# Side-chain edits in a minibinder against a bacterial cupin domain-containing protein

The target was a bacterial cupin domain-containing protein, or possibly one domain of it, with the sequence: MKECYSGKIKDLPTADAGTHMLGGEKRIVFGPERFWPTHVMRCFTLQPGGMAANNHHPWEHWFVCIGGHGKFQVGEDVYDIENGTWVYVPPEVPHGFWNSSESEELVCLCTVTVEGDTDPLAAVRGC

The starting design was a 64-residue minibinder with the sequence: SIEGLSPAERAYYIGEVDQAMADYRDYFEAQEAHSSPSPGSRRARRLFEEQQANLRDRKRRLSQ

Modelled complex:
Amino acid sequence: MKECYSGKIKDLPTADAGTHMLGGEKRIVFGPERFWPTHVMRCFTLQPGGMAANNHHPWEHWFVCIGGHGKFQVGEDVYDIENGTWVYVPPEVPHGFWNSSESEELVCLCTVTVEGDTDPLAAVRGC
Amino acid sequence: SIEGLSPAERAYYIGEVDQAMADYRDYFEAQEAHSSPSPGSRRARRLFEEQQANLRDRKRRLSQ
């Protein structure tokens, strides 16, 4: 049986963004259900005013901006991000990013281990 | 759901809610510090305030 090995991120279904993202959408590009058993590559699309923040989890992150303009905080440092910017987040380091444009979406890839793609409040979200 | 959680499980999730609220406040404050007032910054504030209110309500329900 022939599998489909290529496609557009925009055609992938949205996933539950959890409590760590405001004003945006999450799509799973690669992960256990999509060709990559040990890691999850998430695509975040943030609208103007959108933001994403890390909870206190110990996971490292591998981040690449693929469109738009934003800012990314790692610890106390804040970096400008735009198409082609990469950011590495060490384990245990608080971080977050936000869309700094008034008119464009911010589109980013963020990769974590499978354990890092969790919402610690998932069990109580529907309350 | 919150129904059926033990006291220990409720305490665990209350801690997680407190941490999430603090994390978002820190990053929202950083965003404000790097932004001028604008339609985008006002939307960011609305989103943040709604999220904080939802988390406070979840904490209240977990505490019952």

The site combined a strand surface of the target, including Met51, Ala53, Gly96 and Trp98, with loops bearing Thr19 to Gly23, Pro48 and Gly49, Asn55 and His56, Glu102, and Pro120 to Cys127. The binder met it with two helices. Helix 1 lay across the strands and nearby loops, while helix 2 ran mainly along the loops.

Binding was never measured; all structures and effects described here came from computational prediction. Each mutant was made from, and compared with, the best design up to that point, termed the parent. All edits refer to the binder.

(1) The first mutant combined Asp23Gln in helix 1 with Phe48Ala in helix 2. Asp23 had rested against target Asn55, and Phe48 had only grazed target Leu22 and Met51. Following these edits, the complex was predicted to be less stable, and the parent was retained. The mutant could not be placed reliably on the target, so no contacts explained the loss. Removing a large phenyl ring may have disturbed the binder's own packing, but neither edit was tested alone.

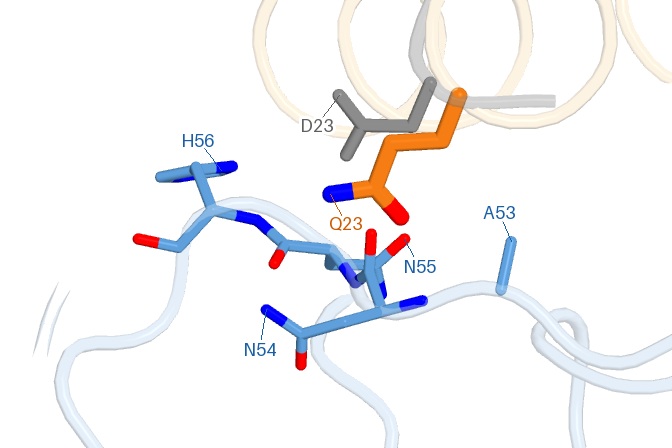
Asp23Gln, overlaid on the parent's pose near target Ala53 to His56, with the old side chain in gray, the new one in orange and target residues in blue. In every panel, a dashed line is a polar contact in that particular model; only those that persist from model to model count as bonds in the text.

(2) The binder was changed by Leu5Trp, in its opening loop, and Ala20Met, in helix 1. Leu5 had made marginal contact with target Val124, as had Ala20 with target Asn55 and Leu121. What followed was a predicted impairment of binding, and both edits were dropped. Again, no dependable bound arrangement emerged. Both replacements added bulk, which made crowding a possible but unconfirmed cause.

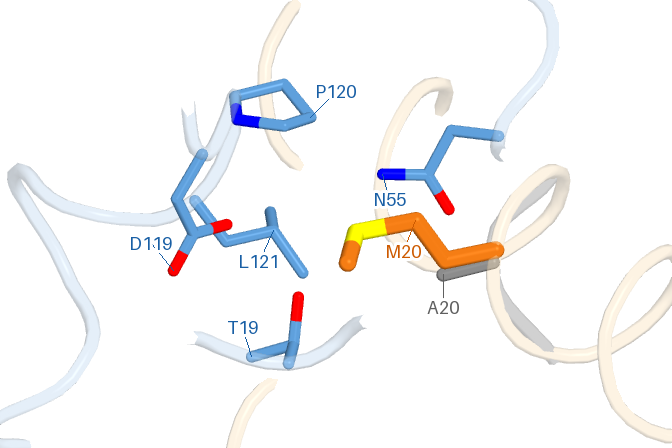
Ala20Met, overlaid on the parent's pose near target Thr19, Asn55 and Asp119 to Leu121.

(3) Tyr27Thr replaced a helix 1 residue that had packed against target Ala53, Pro94, His95 and Gly96 and hydrogen-bonded to the His95 backbone. This edit greatly strengthened predicted binding, and the mutant became the parent. Of those partners, Thr27 kept only Ala53. Binder Tyr24 gained packing against target Leu22 and Met51, while binder Tyr13 and Phe28 lost theirs against target Ala123 and Met51, respectively. The tyrosine ring may have held the helix off the strands, where a short side chain allowed a better overall fit. A residue with extensive contacts was thus not necessarily the best occupant of its position.

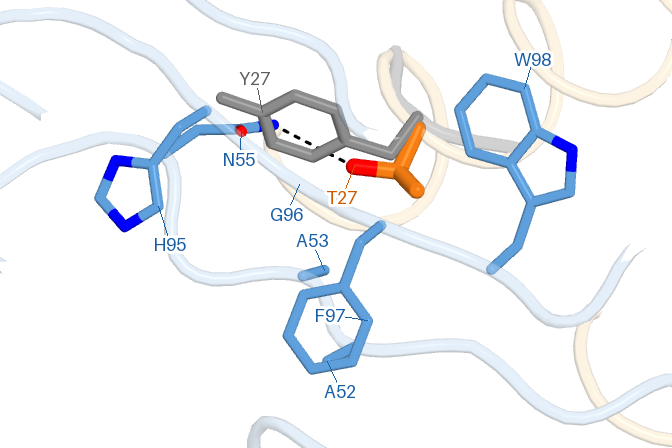
Tyr27Thr beside target Ala53, Asn55 and His95 to Trp98.

(4) Asp23Thr was paired with Pro39Tyr. Asp23 had lain against target Asn55, and Pro39, at the start of helix 2, had brushed target Glu102. The variant was predicted to be affinity-lowering and was set aside. Thr23 still met Asn55, the backbone of Tyr39 hydrogen-bonded to Glu102, and binder Phe28 regained target Met51. These contacts did not account for the decline. Possible costs were the loss of a proline, which suits the start of a helix, or of the aspartate's charge.

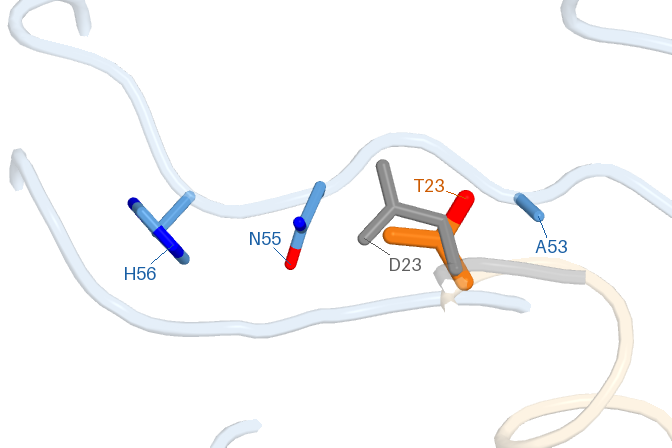
Asp23Thr beside target Ala53, Asn55 and His56.

(5) Gln19Leu and Arg58Leu put a leucine into each helix, where Gln19 had contacted target His56 and Arg58 target Val124. Following these edits, the modelled complex was more stable, and both were carried forward. Leu58 remained against Val124, Leu19 touched His56 only lightly, and binder Ile2 lost contact with target Cys127. Leucine favors helices and is a natural nonpolar partner for valine, either of which could have helped, but the gain could not be assigned to one edit.

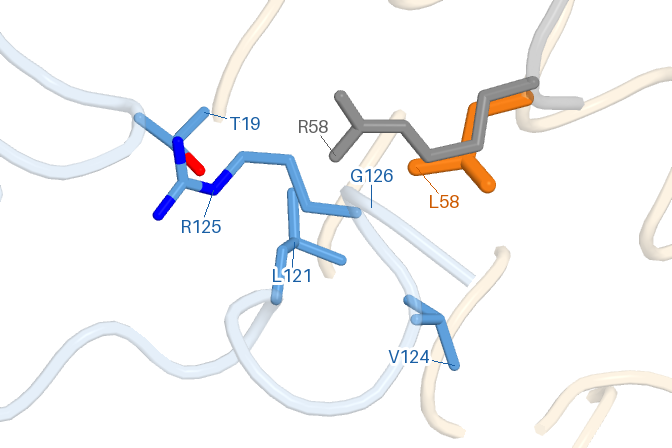
Arg58Leu beside target Thr19, Leu121, Val124 and Arg125.

(6) The binder was next changed by Glu16Ile and Leu58Trp. Glu16, in helix 1, had packed against target Pro120 and Leu121, and Leu58 against target Val124. A large impairment of predicted binding followed, and the parent stood. Ile16 kept the same partners, whereas Trp58 left Val124 for target Thr19 and Arg125, and binder Tyr24 lost target Met51. The indole may have been too large for the space beside Val124, although a cost from the β-branched isoleucine could not be excluded.

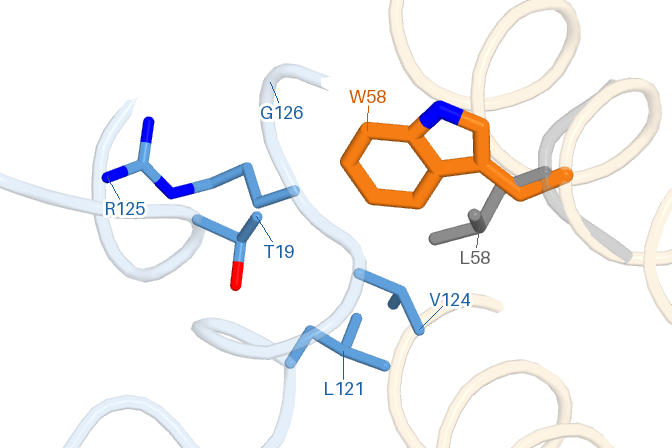
Leu58Trp beside target Thr19, Leu121, Val124 and Arg125.

(7) Tyr13Val and Gln31Tyr both fell in helix 1, where Tyr13 had contacted target Val124 and Gln31 target Trp98. Together they left computed binding much as it was, and neither was kept. Tyr31 still lay against Trp98, while Val13 only skimmed target Leu121 and Val124. Unless opposing effects cancelled, an aromatic ring was neither required at position 13 nor an advantage at position 31.

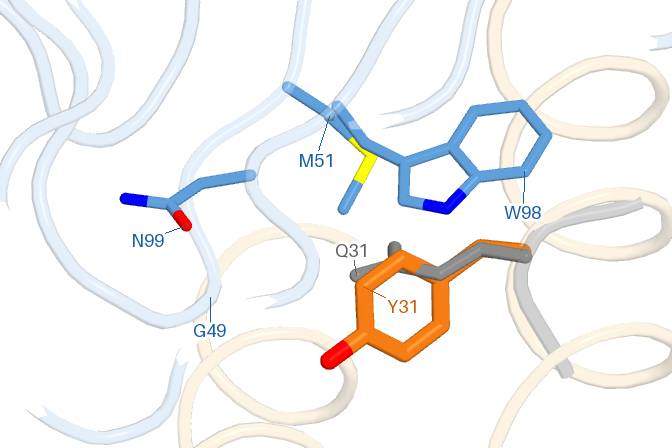
Gln31Tyr beside target Gly49, Met51, Trp98 and Asn99.

(8) Tyr24Ile altered the middle of helix 1. Tyr24 had hydrogen-bonded to the target backbone at Thr19, His20 and Met21, and packed against target Thr19, His20, Leu22, Met51 and Ala53. The variant was predicted to be affinity-enhancing and became the parent. Ile24 retained only the packing against Thr19 and His20. Elsewhere, binder Thr27 reached target Gly96, binder Gln31 hydrogen-bonded to the backbone of target Gly49, and binder Ile2 regained target Cys127. As at position 27, a smaller side chain probably let the helix settle in a way that outweighed the local losses.

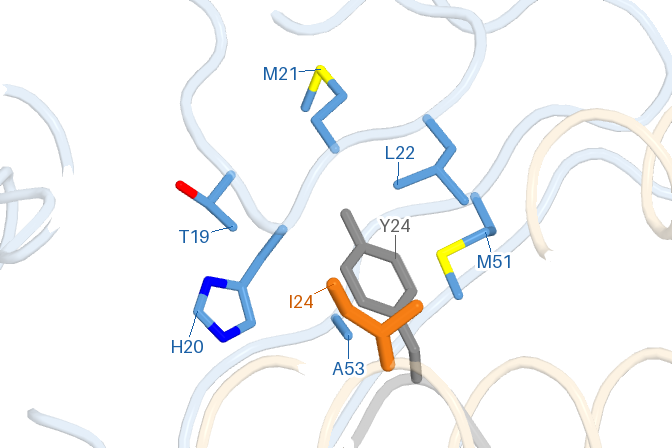
Tyr24Ile beside target Thr19 to Leu22, Met51 and Ala53.

(9) Leu58Met exchanged the leucine lying against target Val124 for a longer, unbranched side chain. Following this edit, the complex was predicted to be about equally stable, so leucine stayed. Met58 contacted both Val124 and target Arg125. Binder Ile2 also reached Val124, and binder Asp23 gained hydrogen bonds to target Asn54 and His56. These additions brought no net benefit, suggesting that either nonpolar residue covered Val124 adequately.

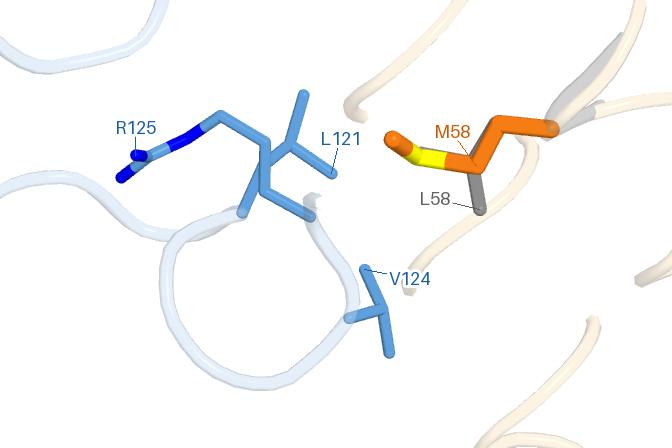
Leu58Met beside target Leu121, Val124 and Arg125.

(10) The binder was changed by Asp23Gln and Arg61Asp. Asp23 had contacted target Asn55 and hydrogen-bonded to the backbone of target His56, while Arg61, late in helix 2, had bonded to the backbone of target Cys127. No net effect on predicted binding followed, and the parent was kept. Gln23 hydrogen-bonded to target His20 and packed against Asn55 and His56, whereas Asp61 found no lasting partner. The bond to Cys127 appeared dispensable or compensated. Tolerance of Gln23 also cast suspicion on Phe48Ala in the first mutant, although the parent and the accompanying edit differed.

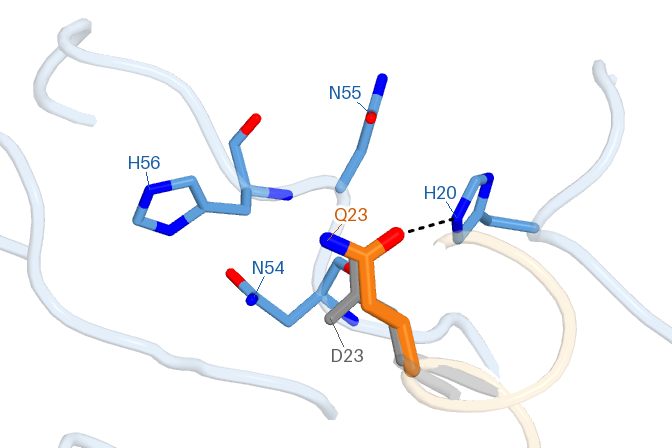
Asp23Gln beside target His20, Asn54, Asn55 and His56.

(11) His34Tyr lay toward the end of helix 1, where the histidine had rested on target Lys71, Val78 and Trp98. The edit left modelled binding essentially unchanged and was not adopted. Tyr34 occupied the same patch, and binder Asp23 gained a hydrogen bond to target His56. Either flat ring seemed able to cover this largely nonpolar surface.

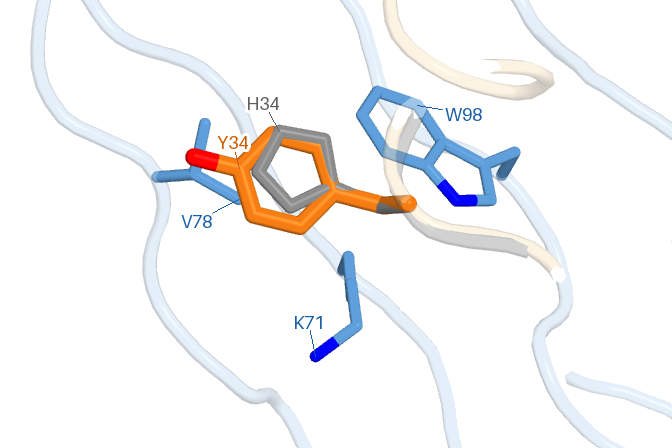
His34Tyr beside target Lys71, Val78 and Trp98.

(12) Phe28His put a more polar ring at a helix 1 position that had only grazed target Met51. The variant was classed as affinity-preserving in the prediction, and the parent remained. His28 touched Met51 just as lightly, consistent with a position that contributed little to this interface.

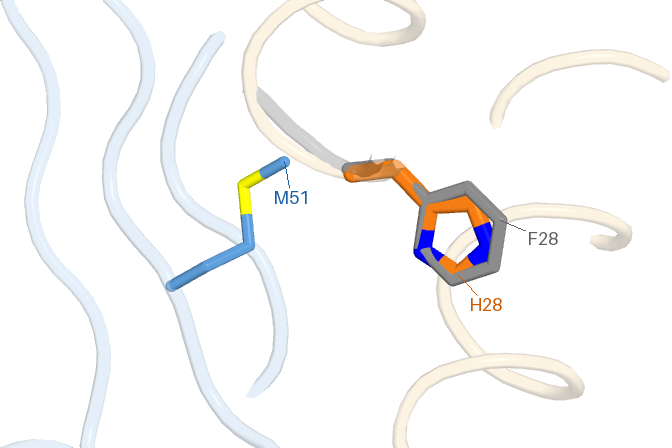
Phe28His beside target Met51.

(13) Tyr13Arg was combined with Arg61Lys. Tyr13 had lain against target Val124, and Arg61 had hydrogen-bonded to the backbone of target Cys127. Following these edits, the computed stability of the complex was about the same, and neither was retained. Arg13 bonded to the backbone of target Pro120 and packed against target Leu121, while Lys61 kept the bond to Cys127 and also packed against it. Binder Ile2, Tyr12 and Asp23 gained contacts with target Val124, Pro120 and Asn54, respectively. The target's terminal loop apparently accepted different arrangements of similar worth.

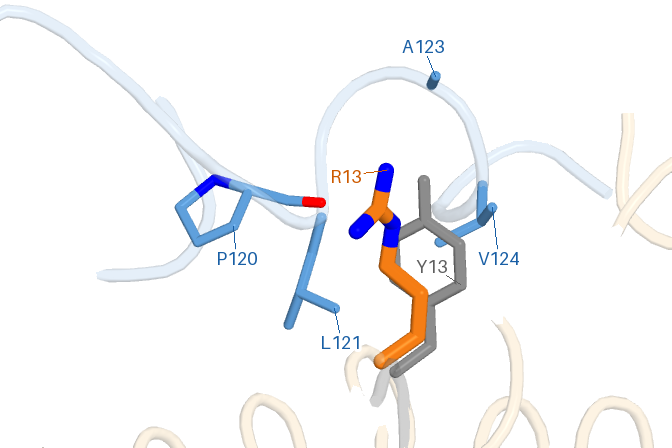
Tyr13Arg beside target Pro120, Leu121, Ala123 and Val124.

(14) The binder was changed by Pro39Arg, where the proline had made glancing contact with target Glu102. The predicted consequence for binding was no net effect, and proline stayed. Arg39 scarcely engaged Glu102 despite its opposite charge. Binder Asp23 added contacts with target Asn54 and His56, and binder Ile24 with target Ala53. Proline thus seemed unnecessary in this parent, making its loss a less likely explanation for the fourth mutant.

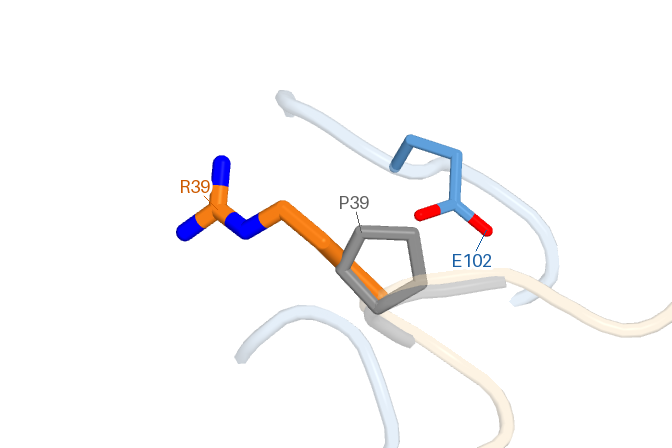
Pro39Arg beside target Glu102.

(15) Ile24Leu moved the branch point of a side chain that had contacted target Thr19 and His20. This edit left expected binding about where it was and was not carried forward. Leu24 lay against target His20, Leu22 and Ala53. Binder Asp23 gained hydrogen bonds to target His20 and His56, while binder Leu47 lost target Gly23. Since leucine matched isoleucine, which had surpassed tyrosine, moderate size and aliphatic character probably mattered more than exact shape.

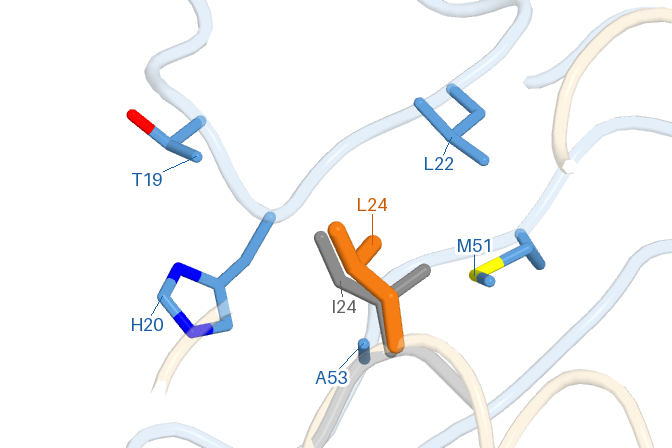
Ile24Leu beside target Thr19, His20, Leu22, Met51 and Ala53.

(16) Gly40Ser added a small polar side chain early in helix 2, where the glycine backbone had hydrogen-bonded to target Glu102. The variant was predicted to be affinity-preserving, and the parent was unchanged. Ser40 kept that bond, added a side-chain bond to Glu102 and touched target Pro48. The new bond may merely have replaced bonds to water, as is common at exposed sites.

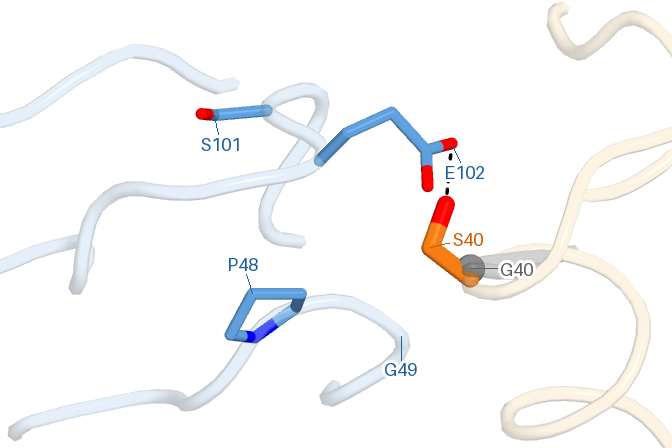
Gly40Ser beside target Pro48, Gly49, Ser101 and Glu102.

(17) Glu16Gln was paired with Leu58Phe. Glu16 had rested against target Pro120 and Leu121, and Leu58 against target Val124. Following these edits, the modelled complex was about as stable as before, and neither was kept. Both new residues preserved those contacts, and binder Asp23 engaged target His56 further. Position 16 appeared not to need a charge. Phenylalanine, unlike tryptophan, stayed on Val124, suggesting that any limit at position 58 concerned size or shape more than aromaticity.

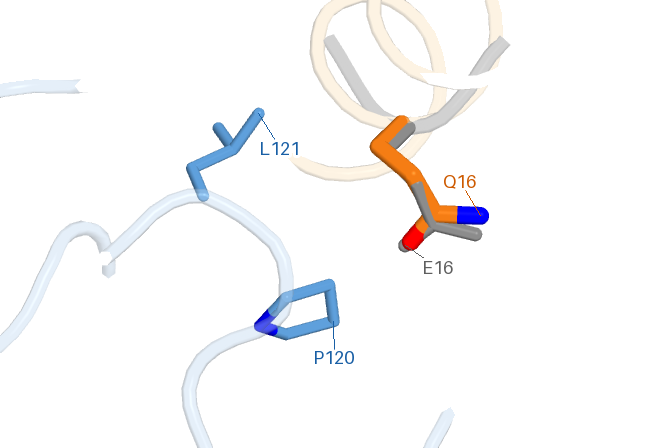
Glu16Gln beside target Pro120 and Leu121.

(18) Ser1Ala removed the hydroxyl from the binder's first residue, which had only brushed target Cys127. The edit left predicted binding as it was and was not adopted. Ala1 made the same faint contact, as might be expected of a loosely held chain end.

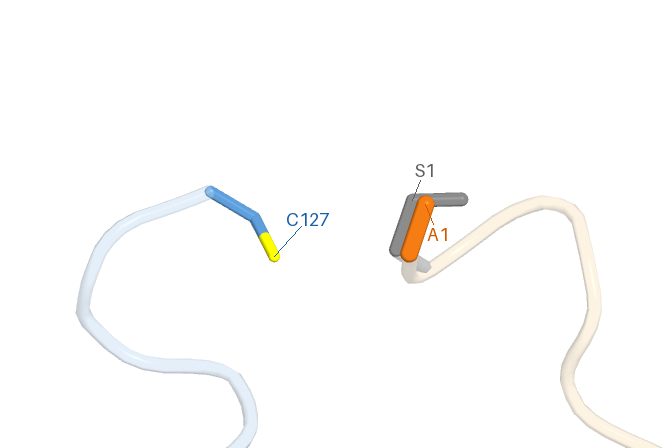
Ser1Ala beside target Cys127.

The best design overall was the eighth mutant, which carried Gln19Leu, Tyr24Ile, Tyr27Thr and Arg58Leu. Its interface was modelled with confidence, and its predicted binding was far better than that of the starting design.

Its sequence was: SIEGLSPAERAYYIGEVDLAMADIRDTFEAQEAHSSPSPGSRRARRLFEEQQANLRDLKRRLSQ

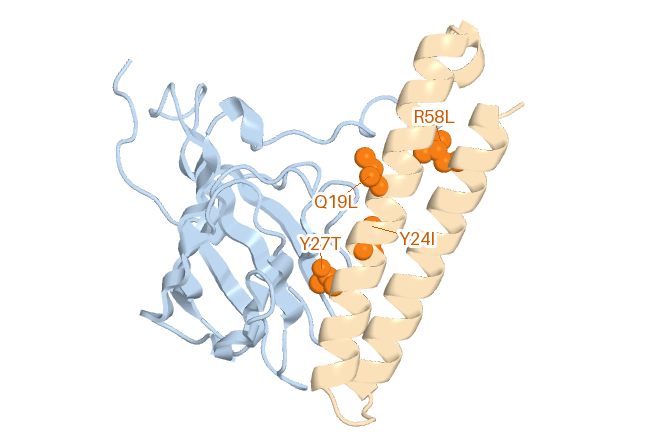
The final complex, with the target in pale blue, the binder in pale orange and the side chains that differ from the start as orange spheres.

Taken together, the predictions favored compact side chains in the middle of helix 1. The clearest evidence, from single edits, supported threonine at binder position 27, over target Ala53 and Gly96, and isoleucine or leucine at position 24, beside target His20. They also favored a nonpolar residue at position 58 against target Val124, with leucine, methionine and phenylalanine faring alike, although the gain there came jointly with leucine at position 19, beside target His56.

The rest of the modelled interface included a histidine or tyrosine ring at binder position 34 on target Lys71, Val78 and Trp98, and binder positions 16 and 17 against target Leu121. In helix 2, Leu47 and Gln51 lay on target Leu22, while Gly40 and the nearby loop residue Ser38 hydrogen-bonded to target Glu102; several of these positions were never varied. Binder positions 1, 13, 28 and 61 tolerated the replacements tried, and extra hydrogen bonds were no reliable sign of improvement. The predictions argued most clearly against tyrosine at positions 24 and 27. On the weaker evidence of paired edits, they also disfavored Leu58Trp with Glu16Ile, Ala20Met with Leu5Trp, Phe48Ala with Asp23Gln, and Asp23Thr with Pro39Tyr.